# Mutating a minibinder against a DUF6881 protein

The target was a DUF6881 domain-containing protein from Xanthomonadaceae, possibly just one domain of it. Its binding site combined hydrophobic strand residues, a short helix and loops bearing acidic side chains.

Target sequence: MKYVKVKWIHDFLDEPIELYSELDDQLWEKRKIEIYADGRRDFASKAQSSGSAKLSICQLPPSAEISLDPQFIVLPLSAKSFEELWSAAVGRVAK

The starting minibinder, 91 residues long: SEELERVLERYRPEMGESLGRAMAASVAARLEELAEAGEAVVDTRDEFREEVRRRFSALFQIVRGAPIPDEVLDALVADPEFRRHFRVRNQ

The predicted pose of the binder on its target:
């Protein structure tokens, strides 16, 4: 699995400012976490999701292609950091 | 430019306001980049379309989890302001 963090620089209230992806070796998204400016978190997987978050129906572009747009900043992400964020996001909604 | 803004407004209902504004920012940044770099030469119209697709599909893939719609891509490729920064060899 690969893990990628993408910061999205914008002033929209209804779009995420950070997107976290768990990807297979072919860059297909297996889990996603979206974080909004007000701290709201949404997540998506095949098994469960929250809000309007959904898994991508296409592969994630290579980091070099994402970085062509200055609205995005691609950052490294560990599996441990992703799992901590995932557990927190899923636990918050599990009621 | 005003023409570019009109193109993006035509697609605003399909894209939603936030994606439309994000797309406008992407195009503005790319046009500024091209103005600094000078005219780019591509070998064919397919290579030009692919370069535009590669640049702008990332926005749609990150923001909506889907490829850039063909009608949006076709509008970008046809935009005169955008096209003046590219020259297709043997055109």

The binder's second and third helices lay over target Trp8, Phe12, Ile66 and Phe72, and the following loop ran alongside target Ser56 to Cys58. All structures were computed, and every verdict on binding is a prediction from a modelled interface, not a measurement. At each step, a script mutated the incumbent, the best binder so far.

## Step 1: Leu19 and Ala24

Binder leucine 19 went to phenylalanine and alanine 24 to serine, both in helix 2 and neither in steady contact with the target. The mutations made the binder stickier in the prediction, and this became the incumbent.

Phe19 only grazed target Glu15, and Ser24 made no lasting contact. The benefit may have been indirect: binder Arg55 gained a salt bridge to target Asp69, and binder Ser18 switched its hydrogen bond from target Glu15 to Asp14.

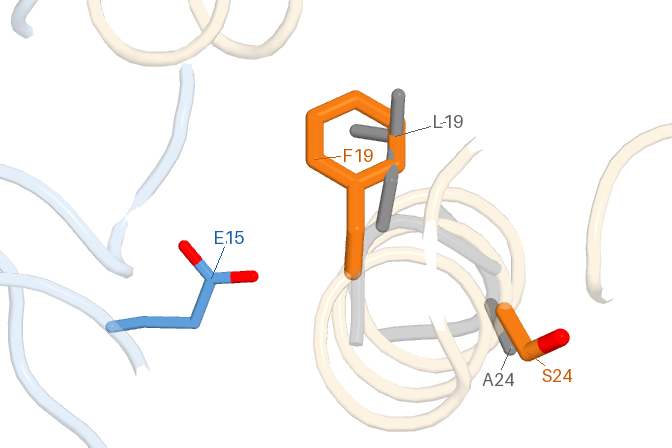
Leucine 19 to phenylalanine and alanine 24 to serine near target Glu15, with old side chains gray, new ones orange and target residues blue. Throughout, dashed lines are the polar contacts of just the one model drawn; a bond that most other predictions lack is treated as absent in the text.

## Step 2: Phe19 and Ala58

Binder phenylalanine 19, at the edge of target Glu15, went to asparagine, and alanine 58, against target Phe72 in the interface core, to methionine. The complex showed greatly impaired predicted binding, and both were discarded.

Asn19 remained peripheral, while Met58 met target Glu65 instead of Phe72. Binder Ser18 and Ala22 lost their hydrogen bonds to the target, so the long methionine may have disturbed the seating of the helices.

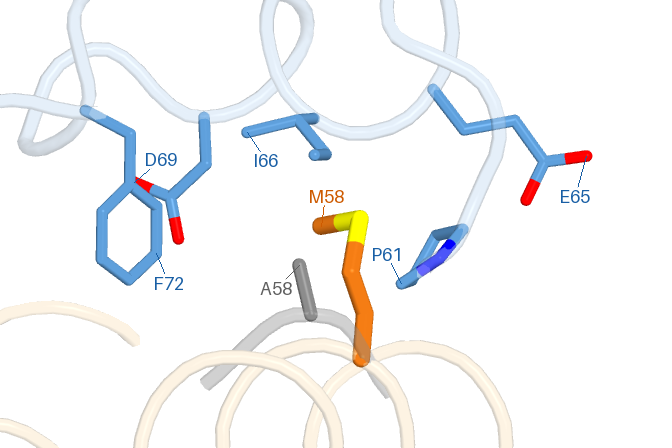
Alanine 58 to methionine, with target Glu65, Ile66 and Phe72.

## Step 3: Phe19 and Arg64

Binder phenylalanine 19, skimming target Glu15, went to tyrosine, and arginine 64, salt-bridged to that glutamate from the end of helix 3, to asparagine. The binder was expected to bind much more loosely, and the incumbent stayed.

Tyr19 sat much as phenylalanine had, but Asn64 lost steady contact with the target. A short, neutral amide cannot replace an ion pair, making it the likelier culprit.

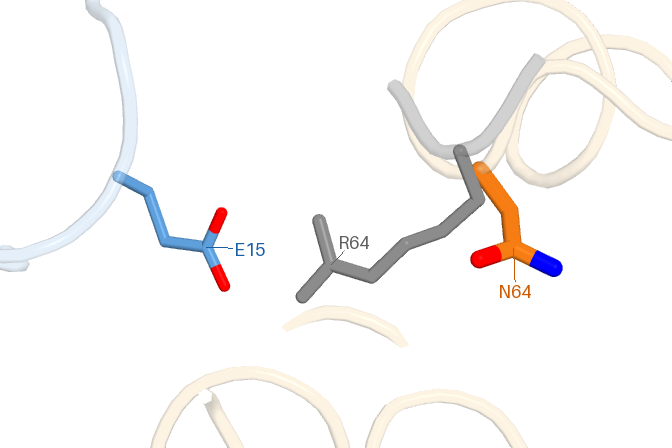
Arginine 64 to asparagine, with target Glu15.

## Step 4: Ser18 and Gly65

Binder serine 18 went to glycine and glycine 65 to arginine. The serine had rested on target Phe12 and Glu15 and hydrogen-bonded to Asp14; the glycine had made backbone hydrogen bonds to target Ser56 and Ile57. Placed in the incumbent, the pair shifted computed binding very unfavorably and was dropped.

Gly18 gave up the bond to target Asp14 and hardly reached Phe12. Arg65 kept the backbone bonds but approached the like charge of target Lys32. Either change could have been costly.

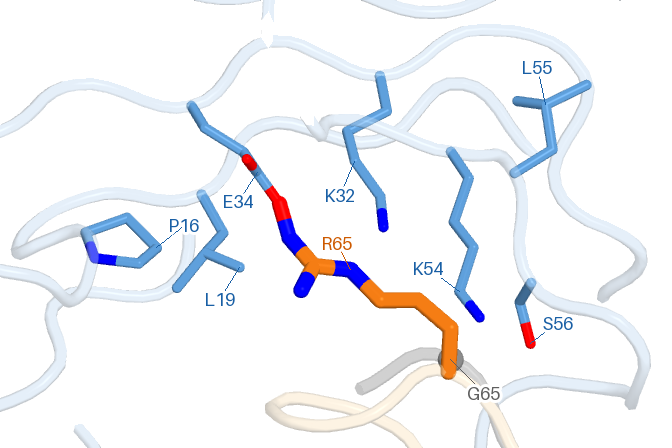
Glycine 65 to arginine, with target Lys32, Glu34 and Ser56.

## Step 5: Ala22 and Arg64

Binder alanine 22, against target Trp8 with its backbone hydrogen-bonded to Gln71, went to serine, and arginine 64, paired with target Glu15, to tyrosine. In the model, this variant seemed to bind far less strongly than the incumbent, which remained.

The binder shifted on the target, and neither new residue held a contact. A hydroxyl at a snug aromatic contact, together with the missing charge, may have unseated it.

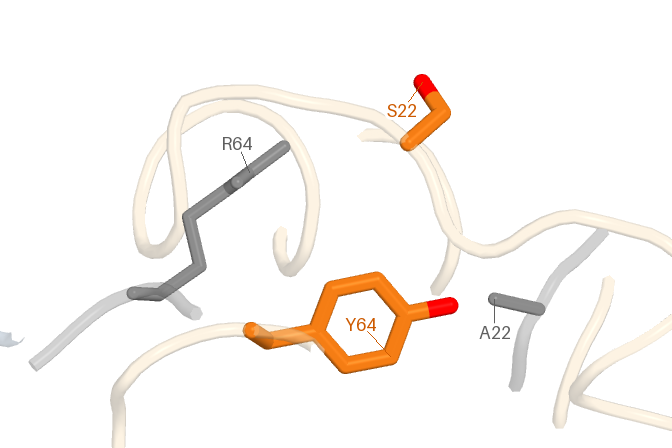
Alanine 22 to serine and arginine 64 to tyrosine, with the old binder laid onto the new pose and no target residue near enough to draw.

## Step 6: Glu33 and Gln61

Binder glutamate 33, brushing target Leu68 and Pro70, went to glycine. Binder glutamine 61, lying on target Cys58 and Pro61 and hydrogen-bonded to the backbone of Gln59, went to asparagine. The predicted effect was a probable impairment, and neither was kept.

Gly33 lost touch with the target. Asn61 retained the packing but not the hydrogen bond, presumably being too short. Glycine may also have loosened helix 2.

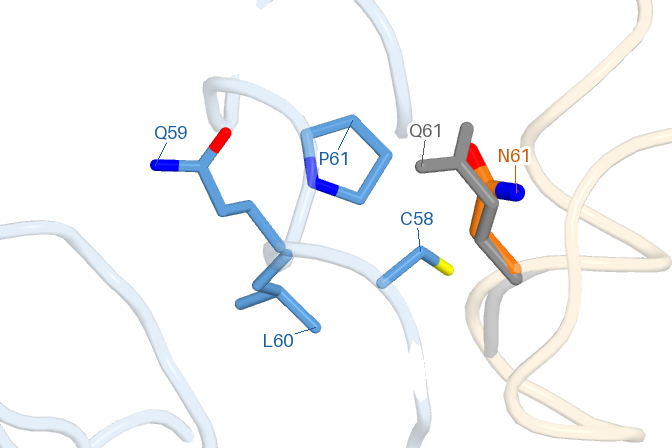
Glutamine 61 to asparagine, with target Cys58, Gln59 and Pro61.

## Step 7: Ser26 and Glu33

Binder serine 26, hydrogen-bonded to target Asp69, went to alanine, and glutamate 33, near target Leu68 and Pro70, to asparagine. These made the modelled binder far less sticky, so the incumbent stood.

Ala26 had no hydroxyl to offer target Asp69, and Asn33 made no steady contact. Binder Arg55 also lost its packing on target Leu68 and Asp69, suggesting that this whole polar patch had loosened.

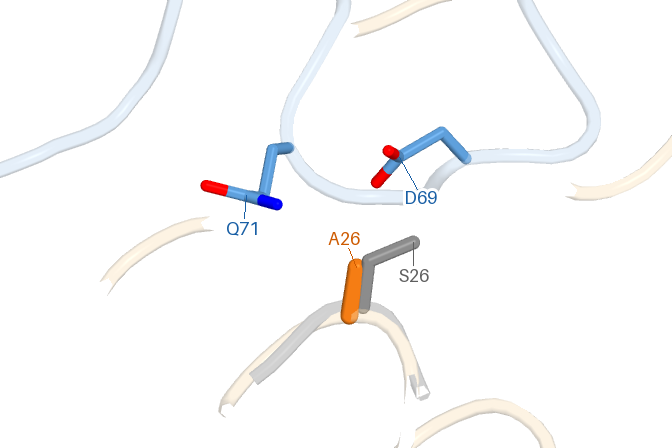
Serine 26 to alanine, with target Asp69 and Gln71.

## Step 8: Ser18 and Gly65

Binder serine 18, the partner of target Asp14, went to alanine, and glycine 65, bonded through its backbone to target Ser56 and Ile57, to threonine. Predicted binding in the complex was severely impaired, and the pair was rejected.

Ala18 preserved the packing on target Phe12 and Glu15 but lost the hydrogen bond. Thr65 lay against target Lys54 to Ser56, keeping its bond to Ile57 but not Ser56. Its branched side chain may have strained the loop.

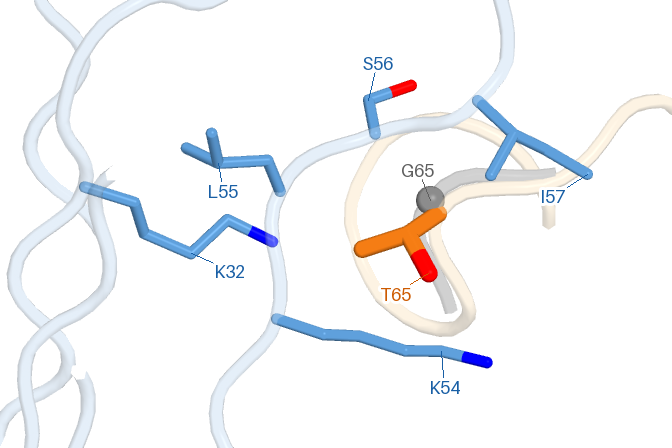
Glycine 65 to threonine, with target Lys54, Leu55, Ser56 and Ile57.

## Step 9: Arg55 and Gly65

Binder arginine 55 went to tyrosine and glycine 65, beside target Ser56 and Ile57, to lysine. The arginine had packed on target Leu68 and Asp69, bonding to the former's backbone and the latter's carboxylate. The binder was expected to bind about as before, and the incumbent was retained.

Tyr55 kept only the packing. Lys65 preserved the backbone bonds and added a salt bridge to target Glu34, so gains and losses may have cancelled. Glycine was apparently not indispensable here.

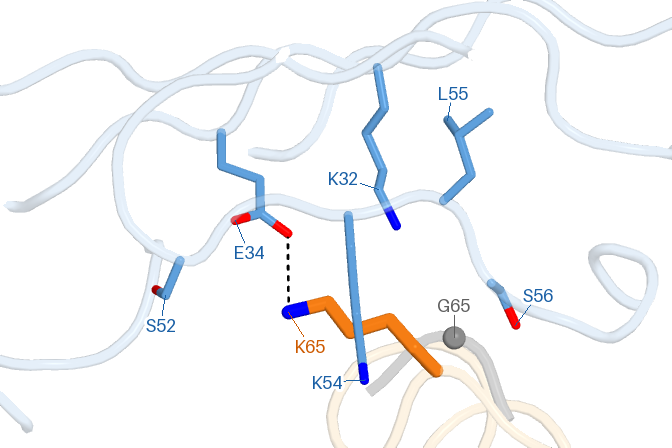
Glycine 65 to lysine, with target Glu34, Lys54 and Ser56.

## Step 10: Ser18 and Ala22

Binder serine 18, bonded to target Asp14, went to glutamate, and alanine 22, against target Trp8 and bonded to Gln71, to leucine. In the incumbent, these shifted predicted binding sharply for the worse and were abandoned.

Glu18 packed only on target Phe12, bringing negative charge toward an acidic loop. Leu22 touched target Trp8, Phe12 and Gln71 but lost the backbone hydrogen bond, perhaps because its bulk held the helix away.

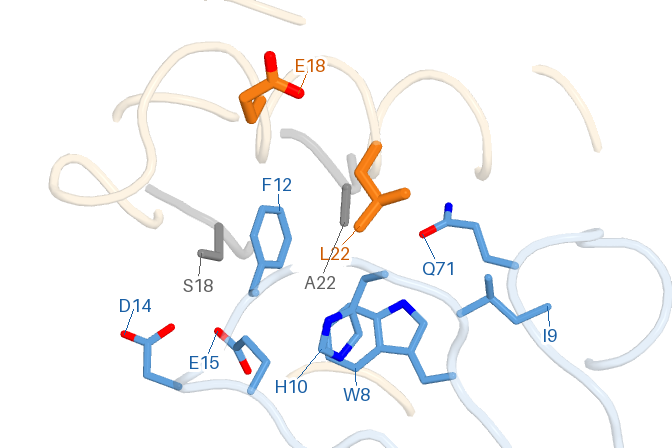
Alanine 22 to leucine and serine 18 to glutamate, with target Trp8, Phe12, Asp14, Glu15 and Gln71.

## Step 11: Arg30 and Ile62

Binder arginine 30, without a steady target contact, went to phenylalanine, and isoleucine 62, nestled among target Leu19, Leu60, Ile66 and Phe72, to leucine. This variant was computed to bind more strongly than the incumbent and replaced it.

Phe30 stayed out of contact, while Leu62 exchanged target Leu19 for Val6. Binder Arg53 gained a salt bridge and Ser57 a hydrogen bond to target Glu65. Leucine's shape may have seated helix 3 better, though its effect was not isolated.

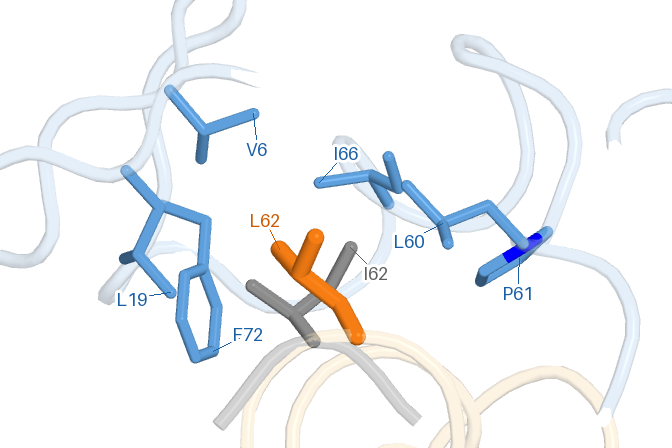
Isoleucine 62 to leucine, with target Val6, Leu19, Leu60, Ile66 and Phe72.

## Step 12: Ala58 and Leu59

Binder alanine 58, against target Ile66 and Phe72, went to leucine, and leucine 59, against target Trp8 and Phe72, to isoleucine. The prediction was a probable large impairment, and both were discarded.

Leu58 lost target Phe72, Ile59 lost target Trp8, and binder Arg53 and Ser57 let go of target Glu65. As with methionine, extra bulk at position 58 may have displaced the helix.

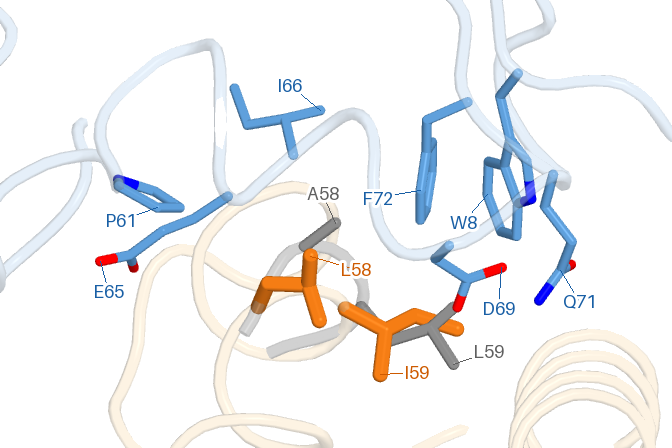
Alanine 58 to leucine and leucine 59 to isoleucine, with target Trp8, Ile66 and Phe72.

## Step 13: Arg54 and Leu59

Binder arginine 54, resting on target Glu65, went to leucine, and leucine 59, on target Trp8 and Phe72, to isoleucine. The mutations left the binder less sticky in the model and were not kept.

Leu54 still packed on target Glu65, but binder Arg53 lost its salt bridge there. Ile59 only skimmed the aromatic rings; branching nearer the backbone, isoleucine probably lacked leucine's reach.

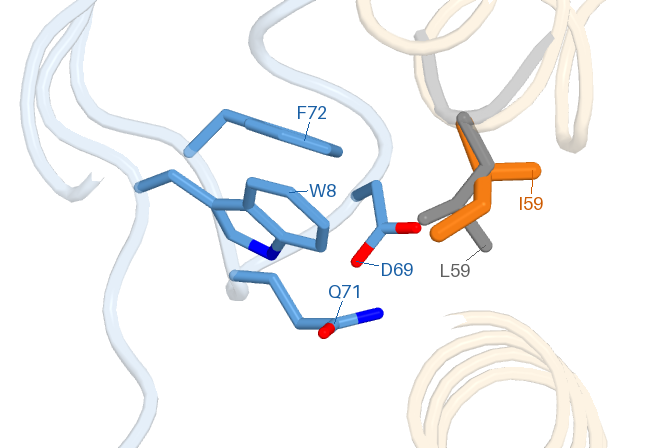
Leucine 59 to isoleucine, with target Trp8, Asp69, Gln71 and Phe72.

## Step 14: Arg55 and Arg64

Binder arginine 55 and arginine 64, salt-bridged to target Asp69 and Glu15 respectively, each went to tyrosine. The complex showed heavily impaired computed binding, and the incumbent stayed.

Tyr55 packed on target Leu68 and Asp69 and bonded to the Leu68 backbone, while Tyr64 only brushed target Trp8 and Glu15. Both ion pairs were gone. Since Tyr55 had been tolerated alongside Lys65, suspicion fell more on position 64.

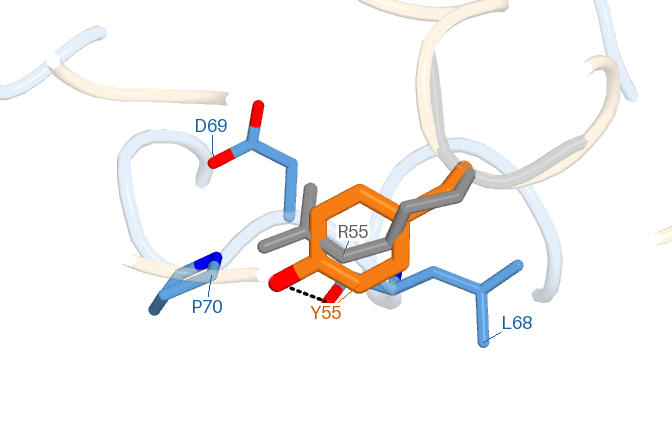
Arginine 55 to tyrosine, with target Leu68, Asp69 and Pro70.

## Step 15: Ala58 and Arg64

Binder alanine 58, on target Ile66 and Phe72, went to methionine, and arginine 64, paired with target Glu15, to lysine. The binder was predicted to bind far more loosely, and the pair was dropped.

Lys64 preserved the salt bridge, and Met58 additionally reached target Pro61 and Asp69. Yet binder Arg53 and Arg54 lost target Glu65. Crowding at position 58 again seemed plausible, though lysine could not be cleared.

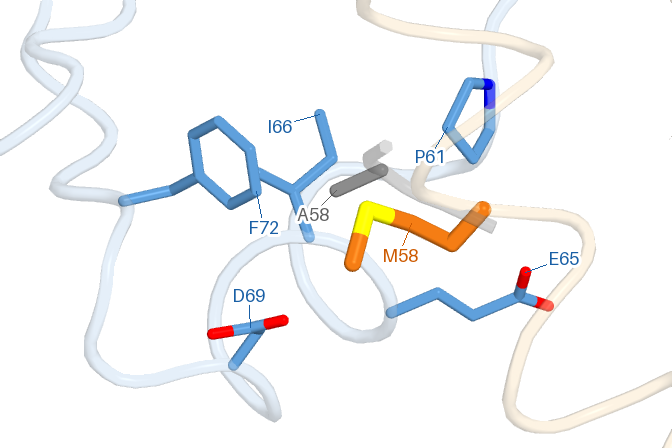
Alanine 58 to methionine, with target Pro61, Ile66, Asp69 and Phe72.

## Step 16: Arg64 and Ala66

Binder arginine 64, the partner of target Glu15, went to leucine, and alanine 66, packed on target Ile57, to glycine. Introduced into the incumbent, they shifted modelled binding unfavorably and were rejected.

Leu64 merely grazed target Lys54, and Gly66 had only glancing contact with target Ser56 to Cys58. Losing the charge and the methyl group probably weakened the loop's hold.

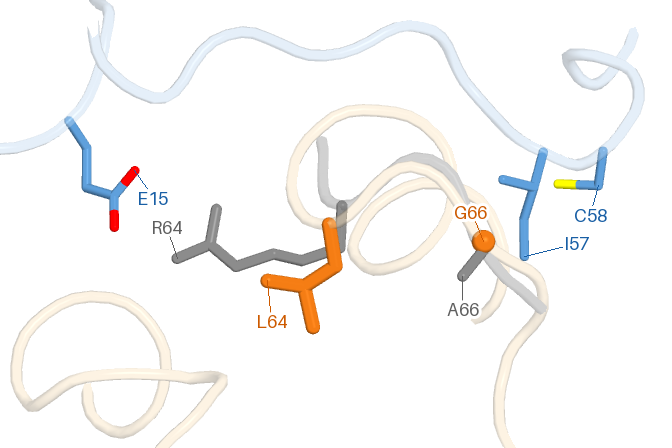
Alanine 66 to glycine and arginine 64 to leucine, with target Glu15, Ile57 and Cys58.

## Step 17: Ser26 and Arg54

Binder serine 26, bonded to target Asp69, and arginine 54, lying on target Glu65, each went to histidine. By prediction, the variant bound much less strongly than the incumbent, which remained.

His26 still bonded to target Asp69 and His54 still packed on target Glu65, but binder Arg55 and Arg53 lost their salt bridges to those acids. The rings may have crowded out these neighboring interactions.

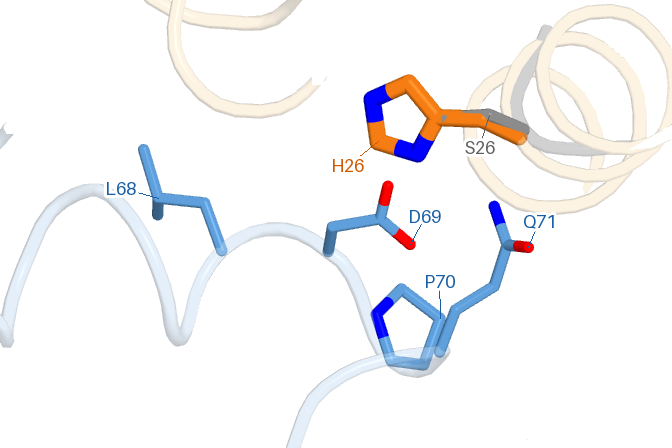
Serine 26 to histidine, with target Leu68, Asp69, Pro70 and Gln71.

## Step 18: Met15 and Phe82

Binder methionine 15, in helix 1 at the fringe of target Glu15, went to tyrosine, and phenylalanine 82, in helix 5 with no steady target contact, to leucine. The computed effect was a probable improvement, and this became the incumbent.

Tyr15 still only brushed target Glu15, and Leu82 made no lasting contact. The contacts did not explain the gain.

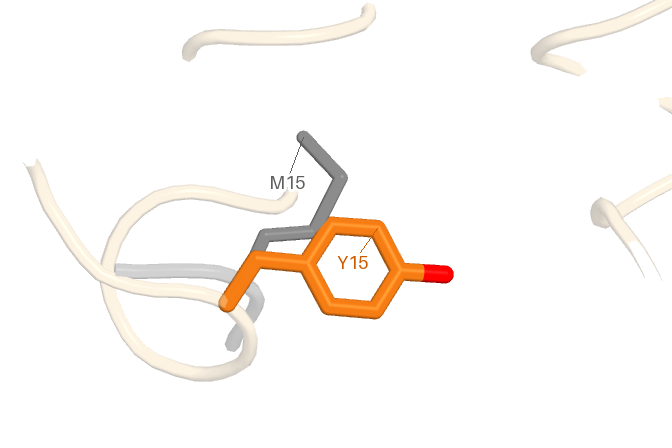
Methionine 15 to tyrosine, with no target residue near enough to draw.

## What the target wanted

The best design carried Tyr15, Phe19, Ser24, Phe30, Leu62 and Leu82. It was predicted to bind far better than the start, with a confidently modelled interface.

Final sequence: SEELERVLERYRPEYGESFGRAMSASVAAFLEELAEAGEAVVDTRDEFREEVRRRFSALFQLVRGAPIPDEVLDALVADPELRRHFRVRNQ

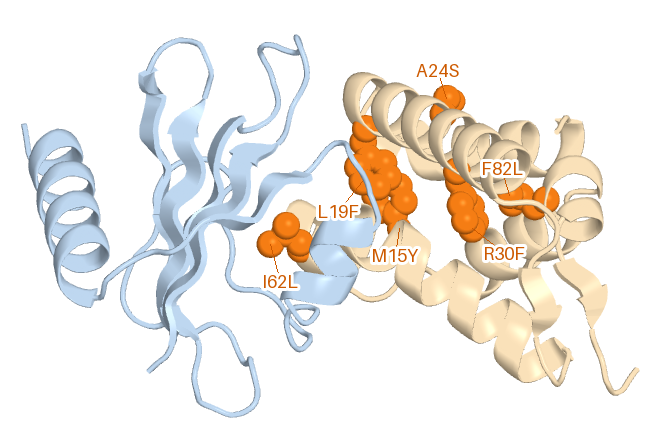
The final complex, with the target pale blue, the binder pale orange and side chains that differ from the start as orange spheres.

Mutations always came in pairs, so individual preferences remained inferences. The predictions favored a closely fitted hydrophobic core: binder Leu59 and Val63 on target Trp8 and Phe72, and binder Leu62 among target Val6, Leu60, Ile66 and Phe72. They favored small alanines at binder positions 22 and 58, where the helices approached the target's aromatic rings.

Around that core, they favored partners for the target's acids: binder Ser18 for Asp14, Ser26 for Asp69, and Ser57 for Glu65, with binder Arg53, Arg55 and Arg64 pairing with target Glu65, Asp69 and Glu15. Binder Gln61 reached the backbone of target Gln59, while binder Gly65 and Ala66 held the loop against target Ser56 and Ile57. Tyrosine at 55 and lysine at 65 were tolerated together.

The predictions disfavored variants that enlarged binder position 22 or 58, put isoleucine at 59, shortened Gln61, or replaced Ser18, Ser26 or Arg64. Added contacts at one position tended not to pay when the surrounding hydrogen bonds and salt bridges were lost.